# Side-chain replacements in a minibinder against Tautonia cytochrome c

The target, cytochrome c from Tautonia (possibly one domain of it): MTAPRSRRPGPGLRWLALLVAGSALAISPAGRPASGGPQDPDSPQDPRTALMRQKLDHAQRILGGLTEGRFGPISRSARALEEISREAARHNLPTADYRRFSDEFRRLTASLAKHADAEDLDAATLAYVQLTINCVDCHKYVRIQTLPAGPPQ

The starting 91-residue minibinder: SSDDFDLDEFEELLKRMEKMLEDMEEEPDPNSEDYRFDREMLKTVLKLVRAFRKNRNGKKNHHHHHRRRRRIRSIMRSFLALFFGFRRRRS

Modelled complex:
């Protein structure tokens, strides 16, 4: 972050700028409809979005580890994904198909951790590809089941 | 170990991902934010897996290792921006 010219505010302007910015963000239009599903991943109203963000963070750490040959990060993040999957199941569809996707996800994250612990980059990469396919298929399934209204709490 | 690596299975999974991308492009609403996320994830993973496969042909790609890490980091930042909303970069 550079030292921007906004660091030369007049008397009280820096406080006004903060209040105005906060007010503009905090004040939604009074008629804001109860939209079925905002596309804002930072929304605190959707625990599925929060868990998806955590999954993405770990998927990125695994991908970085695969490209650099760093097995510790792969193993740690694969185990974290397994735990996140258990929590995500509490917030998603109670269907046999969703359970099948979730079971396969956890099997693949366990396999990924096992291969990373064995320092087997090829097998870990294969498991990661399979994991990616499972994620996309599960996301497609959930989208079809919950369109156009957001998932119920 | 490399002994567990099955090249035929690996190639079939790559074809599976390519077919998934093709099917997504044929959806009635291909610009849906929901499909955009999964499409970019598949494209990203597919690019990296192809680069990984190329590296197995030898160490002649040492010079590209630094460039590949930068590209991966840039792709991952774009992926995060899609999911966390946008953070305006001040530059």
């Amino acid at each position: 972050m550079t030292a921007p010219r906004s660091r030369r505010p007049g008397p009280g302007l820096r406080w006004l700028a903060l209040l105005v910015a906060g007010s503009a963000l905090a004040i939604s239009p009074a008629g804001r409809p109860a939209s079925g599903g905002p596309q804002d991943p930072d929304s605190p109203q959707d625990p599925r979005t929060a868990l998806m963000r955590q999954k993405l963070d770990h998927a990125q750490r695994i991908l970085g580890g695969l490209t650099e040959g760093r097995f510790g990060p792969i193993s740690r993040s694969a185990r974290a994904l397994e735990e996140i999957s258990r929590e995500a199941a509490r917030h998603n569809l109670p269907t046999a198909d969703y359970r099948r996707f979730s079971d396969e996800f956890r099997r693949l994250t366990a396999s990924l951790a096992k291969h990373a612990d064995a320092e087997d980059l090829d097998a870990a990469t294969l498991a990661y590809v399979q994991l990616t396919i499972n994620c996309v298929d599960c996301h497609k399934y959930v989208r079809i089941q919950t369109l156009p209204a957001g998932p119920p709490q | 170990s490399s002994d567990d690596f099955d090249l035929d299975e690996f190639e079939e999974l790559l074809k599976r991902m390519e077919k998934m991308l093709e099917d997504m492009e044929e959806e009635p609403d291909p610009n849906s934010e929901d499909y955009r996320f999964d499409r970019e994830m598949l494209k990203t993973v597919l690019k990296l897996v192809r680069a990984f496969r190329k590296n197995r042909n030898g160490k002649k790609n040492h010079h590209h290792h630094h460039r590949r890490r930068r590209r991966i980091r840039s792709i991952m930042r774009s992926f995060l921006a899609l999911f966390f909303g946008f953070r305006r970069r001040r530059s």

The site lay on the target's helices, where hydrophobic Leu126, Val129, Ile133 and Val136 were bordered by polar Asp122, Gln130, His139 and Arg143. Two binder helices covered it. All structures and binding outcomes here are predictions, with no experimental affinity data behind them. Each candidate was compared with the baseline, the best design up to that point.

## p.Met20Val and p.Asp38Tyr

Binder Met20, in helix 1, packed against target Ile133 and Val136. Binder Asp38, in helix 2, touched target Val136 and hydrogen-bonded to His139. The predicted interaction suffered badly, and no reliable pose emerged. Valine may have lacked methionine's reach, or tyrosine may have crowded a small polar site.

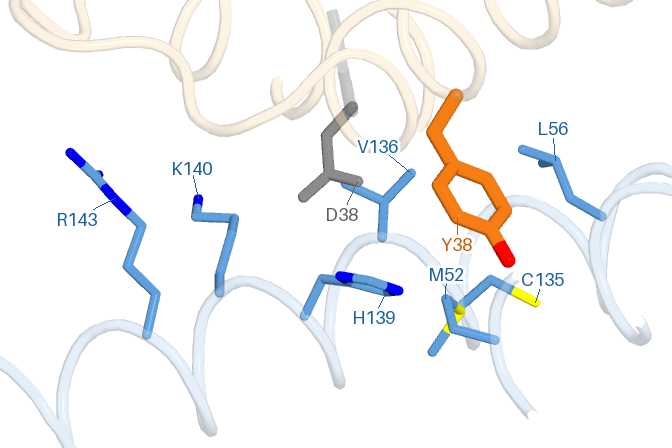
p.Asp38Tyr near target Val136, His139 and Arg143, with the old side chain gray, the new one orange and target residues blue. The close-ups each come from a single predicted structure, whose polar contacts are dashed; some don't hold up in repeat predictions, and the text doesn't count them.

## p.Ser2Asn and p.Val45Glu

Binder Ser2, in a loop, grazed target Asp120, while Val45, in helix 2, rested on target Thr132. Introducing the pair lowered predicted binding and left the pose uncertain. A plausible cause was the cost of burying glutamate's charge.

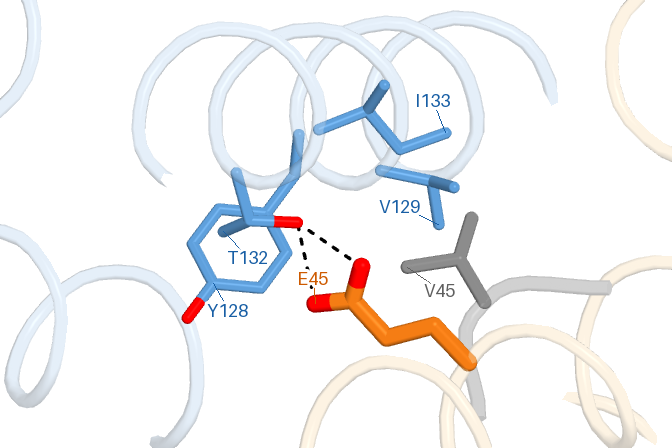
p.Val45Glu near target Tyr128, Val129 and Thr132.

## p.Glu40Asp and p.Thr44Gln

In binder helix 2, Glu40 had no stable target contact and Thr44 brushed target Leu63. The candidate's predicted engagement intensified, and it became the baseline. The pose shifted, but Asp40 stayed free and Gln44 only brushed Leu63, so these contacts did not explain the gain.

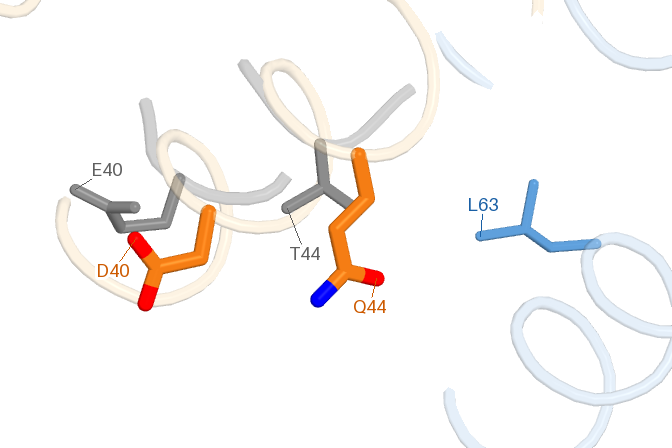
p.Thr44Gln and p.Glu40Asp, with target Leu63.

## p.Met20Asn and p.Ile72Asn

Binder Met20 still covered target Ile133 and Val136; Ile72, in helix 2, made no lasting contact in this baseline. The modelled interaction suffered severely, with no dependable pose. Short, polar asparagine probably made a poor cover for those hydrophobic residues.

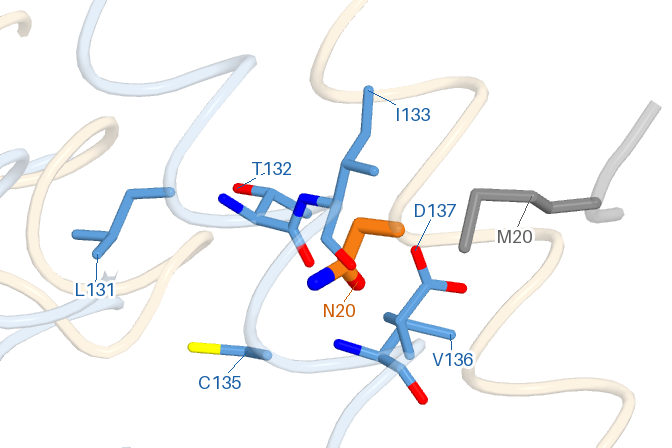
p.Met20Asn, laid onto the earlier design's pose, near target Ile133 and Val136.

## p.Asp38Glu and p.Val49Trp

Binder Asp38 now added a salt bridge with target Arg143 to its earlier contacts. Binder Val49, in helix 2, grazed target Val129. These replacements sharply lowered predicted binding, and the binder could not be placed reliably. Glutamate kept the charge but may have overshot its partners, and tryptophan may have been too bulky.

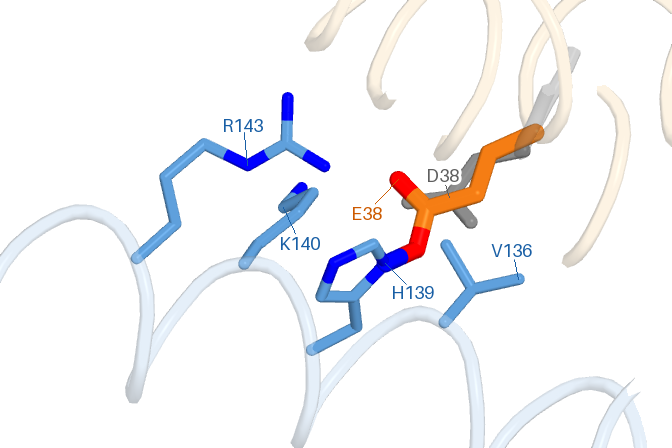
p.Asp38Glu near target His139 and Arg143.

## p.Met20Asn and p.Met41Gln

Binder Met20 lay on target Ile133 and Val136, and Met41, in helix 2, lightly touched target Leu56, Ala59 and Tyr128. Predicted engagement faded greatly, leaving no trustworthy pose. Both replacements put amides beside hydrophobic surface, where they would probably shed water for little return.

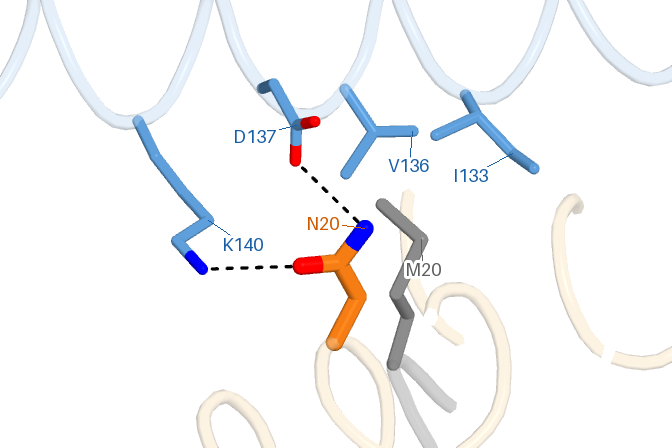
p.Met20Asn near target Ile133, Val136 and Asp137.

## p.Met17Glu and p.Phe52Tyr

Binder Met17, in helix 1, packed against target Val129 and Ile133, and Phe52, in helix 2, against target Leu121 and Asp122. The computed interaction suffered heavily, and no pose was convincing. A charge in the hydrophobic center seemed a likelier cause than tyrosine's extra hydroxyl.

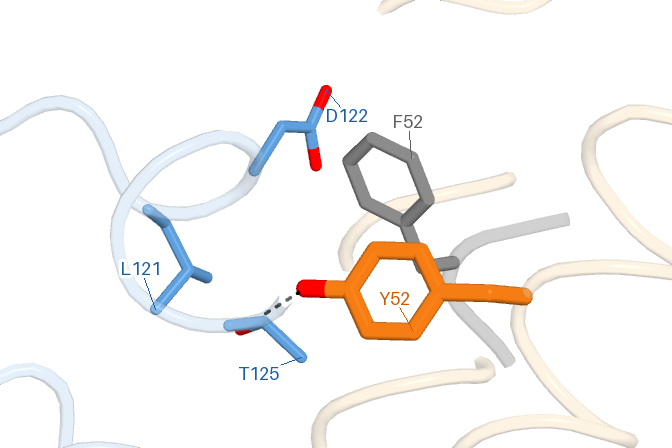
p.Phe52Tyr near target Leu121, Asp122 and Thr125.

## p.Asp4Glu and p.Asp38Leu

Binder Asp4, in the loop, had no regular partner, whereas Asp38 engaged target Val136, His139 and Arg143. Introducing both greatly lowered predicted binding, and the pose was unresolved. Leucine can form neither of aspartate's polar bonds, which probably contributed.

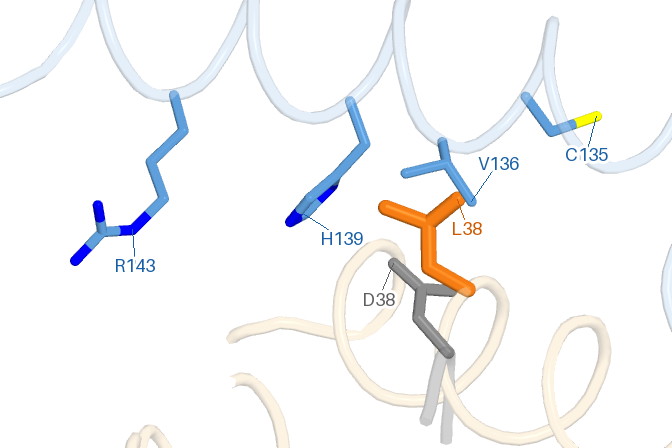
p.Asp38Leu near target Val136, His139 and Arg143.

## p.Arg71Asn and p.Ile75Ser

Neither Arg71 nor Ile75, both in binder helix 2, touched the target consistently. Predicted engagement remained about steady, and the baseline was kept. The pose moved, but both new residues stayed clear of the target, which may explain the tolerance.

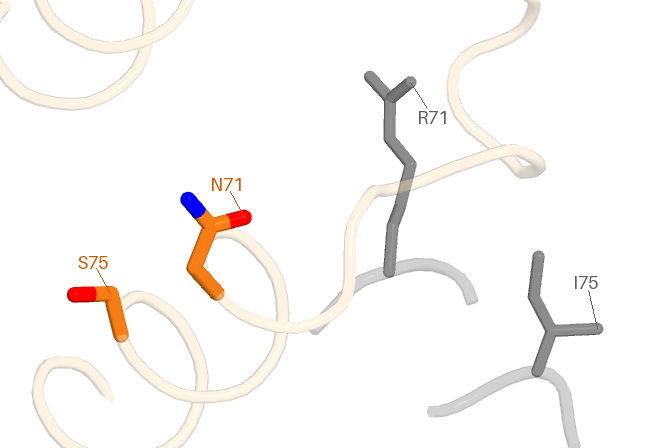
p.Ile75Ser and p.Arg71Asn, with the old binder laid onto the new pose and no target residue close enough to draw.

## p.Leu13Met and p.Arg70Asp

Binder Leu13, in helix 1, contacted target Leu126, Val129, Gln130 and Ile133; Arg70, in helix 2, had no persistent partner. The predicted interaction suffered. In a shifted pose, Met13 missed Leu126, Asp70 stayed free, and binder Val45 lost target Tyr128. Branched leucine may have fitted better, though the charge reversal could also have mattered.

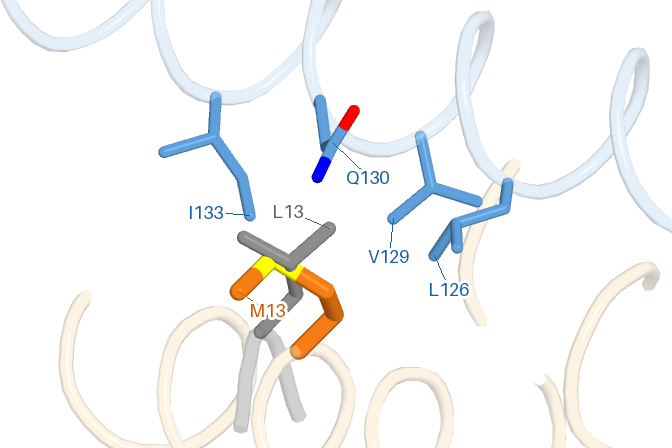
p.Leu13Met near target Leu126, Val129, Gln130 and Ile133, with the old binder laid onto the new pose.

## p.Asp38Phe and p.Phe52Tyr

Binder Asp38 bonded to target His139 and Arg143, and Phe52 leaned on target Leu121 and Asp122. Introducing these aromatics lowered predicted binding. The pose shifted, and Phe38 packed against target Cys135, Val136 and His139 without polar bonds. Tyr52 kept Leu121 and hydrogen-bonded to Asp122. Target Arg143 gained a salt bridge with binder Asp29 but lost binder Tyr35. A ring could thus fit at position 38, but the new contacts apparently did not repay the losses.

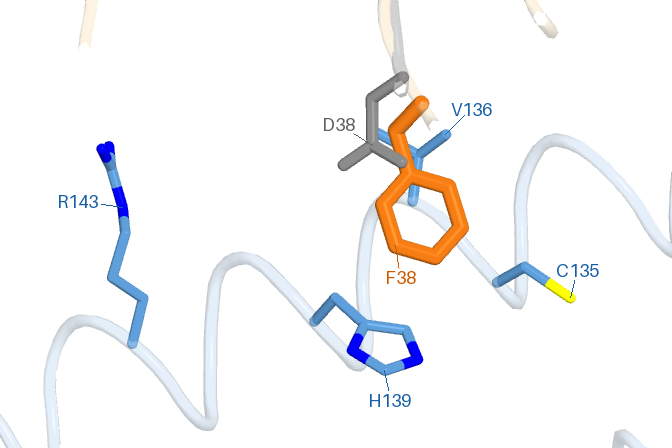
p.Asp38Phe near target Cys135, Val136, His139 and Arg143.

## p.Val45Ile and p.Phe52His

Binder Val45 rested on target Tyr128, and Phe52 on target Leu121 and Asp122. Modelled engagement faded steeply. As the pose moved, Ile45 kept Tyr128 and added target Thr132, while His52 held no stable contact. Losing the hydrophobic ring at position 52 was the likelier cause.

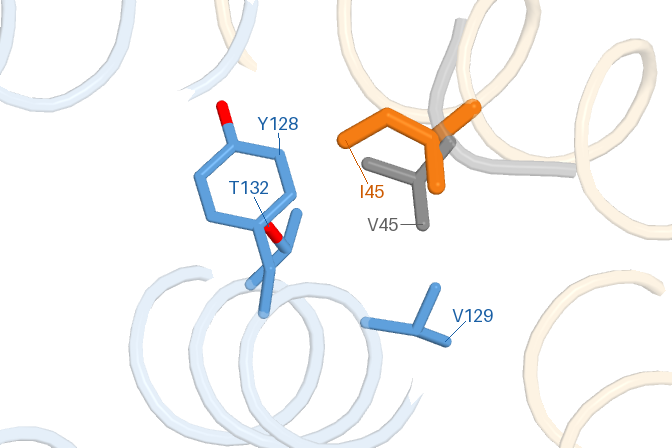
p.Val45Ile near target Tyr128, Val129 and Thr132.

## p.Phe5Arg and p.Met20Asn

Binder Phe5, in the loop, packed against target Asp122 and Leu126, and Met20 against target Ile133 and Val136. The predicted interaction suffered greatly. In the altered pose, Arg5 lost steady contact, while Asn20 kept Val136, lost Ile133 and hydrogen-bonded to target Lys140. Binder Met24 reached Val136, and binder Asp23 and Glu27 formed salt bridges with target Lys140 and Arg143, respectively. These gains apparently could not replace the lost hydrophobic packing.

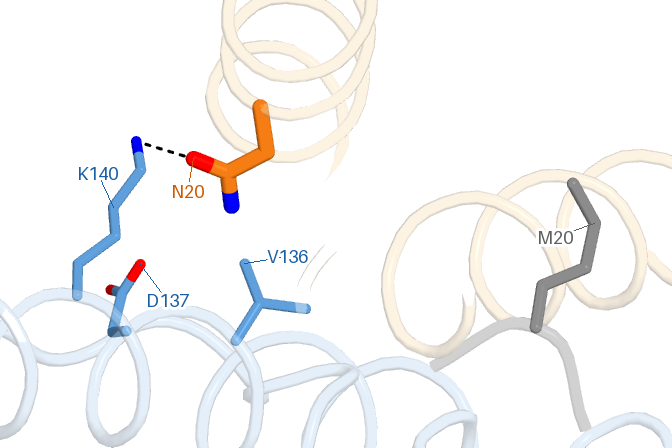
p.Met20Asn near target Val136, Asp137 and Lys140, with the old binder laid onto the new pose.

## p.Gln44Leu and p.Arg71Lys

Binder Gln44 brushed target Leu63, and Arg71 had no steady partner. The replacements lowered predicted binding. Neither new residue held the target in the shifted pose, although binder Val45 and Val49 gained packing against target Val129, and binder Arg73 against target Thr67. The contacts gave no clear explanation.

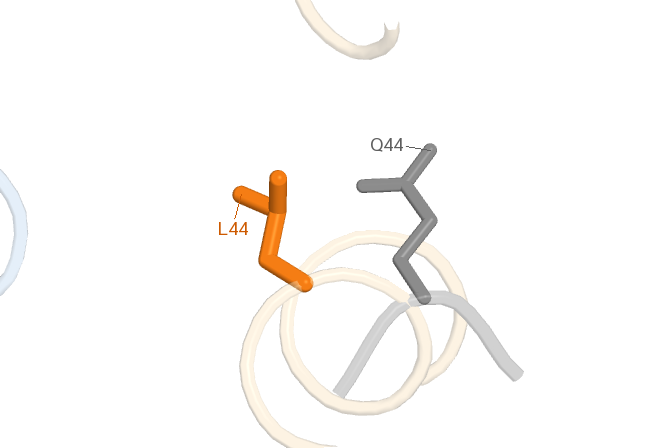
p.Gln44Leu, with the old binder laid onto the new pose and no target residue close enough to draw.

## p.Val49Ala and p.Ile75Leu

Binder Val49 grazed target Val129, while Ile75 made no lasting contact. Predicted engagement intensified greatly, and this candidate became the baseline. Ala49 still only grazed Val129 and Leu75 stayed free, but the pose shifted and binder Leu48 gained packing against target Tyr128. The smaller alanine may have let helix 2 settle better, although neither replacement was tested alone.

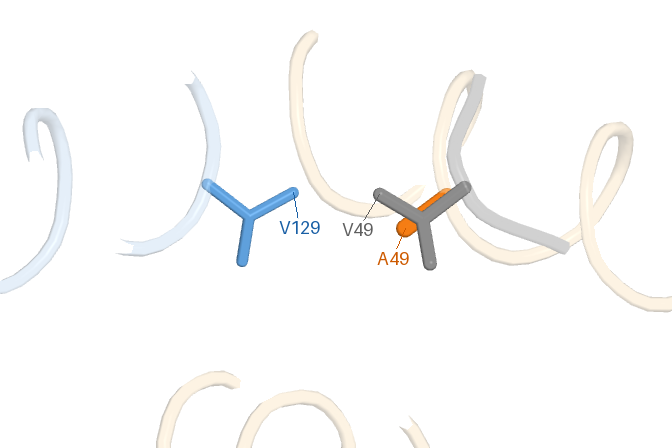
p.Val49Ala beside target Val129.

## The resulting design

The best design overall carried p.Glu40Asp, p.Thr44Gln, p.Val49Ala and p.Ile75Leu: SSDDFDLDEFEELLKRMEKMLEDMEEEPDPNSEDYRFDRDMLKQVLKLARAFRKNRNGKKNHHHHHRRRRRIRSLMRSFLALFFGFRRRRS

Its interface was modelled with confidence, and its predicted binding was far better than that of the start.

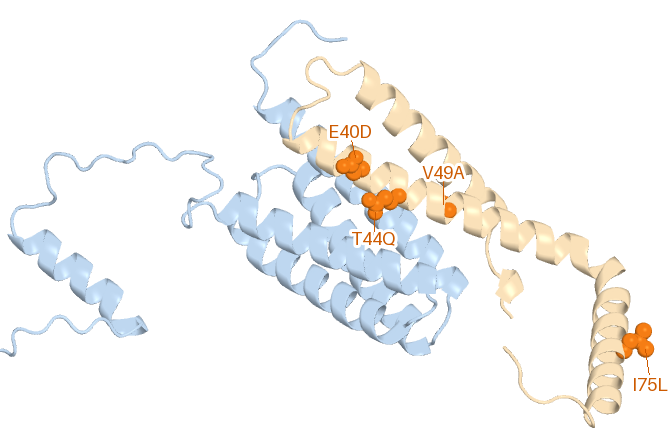
The final complex, with the target pale blue, the binder pale orange and side chains that differ from the start as orange spheres.

## What this target wants from a binder

Because replacements came in pairs, these preferences are inferences. The predictions favored hydrophobic binder residues Leu13, Met17 and Met20 over target Val129, Ile133 and Val136, with binder Phe5 and Phe10 on target Leu126. On helix 2, they favored Val45 and Leu48 against target Tyr128, a small residue at position 49, Gln44 beside target Leu63, and Phe52 against target Asp122 and Thr125.

At the rim, they favored a short acid at binder position 38, facing target His139 and Arg143. Binder Glu9, Arg16 and Arg56 supplied further polar links, to target Gln130, Asp137 and Asp122 respectively, though none was varied.

The predictions argued against charged or polar side chains at binder positions 5, 17, 20, 41 and 45, bulk at 49, and replacing Asp38 or Phe52. Extra polar bonds did not appear to make up for lost hydrophobic cover.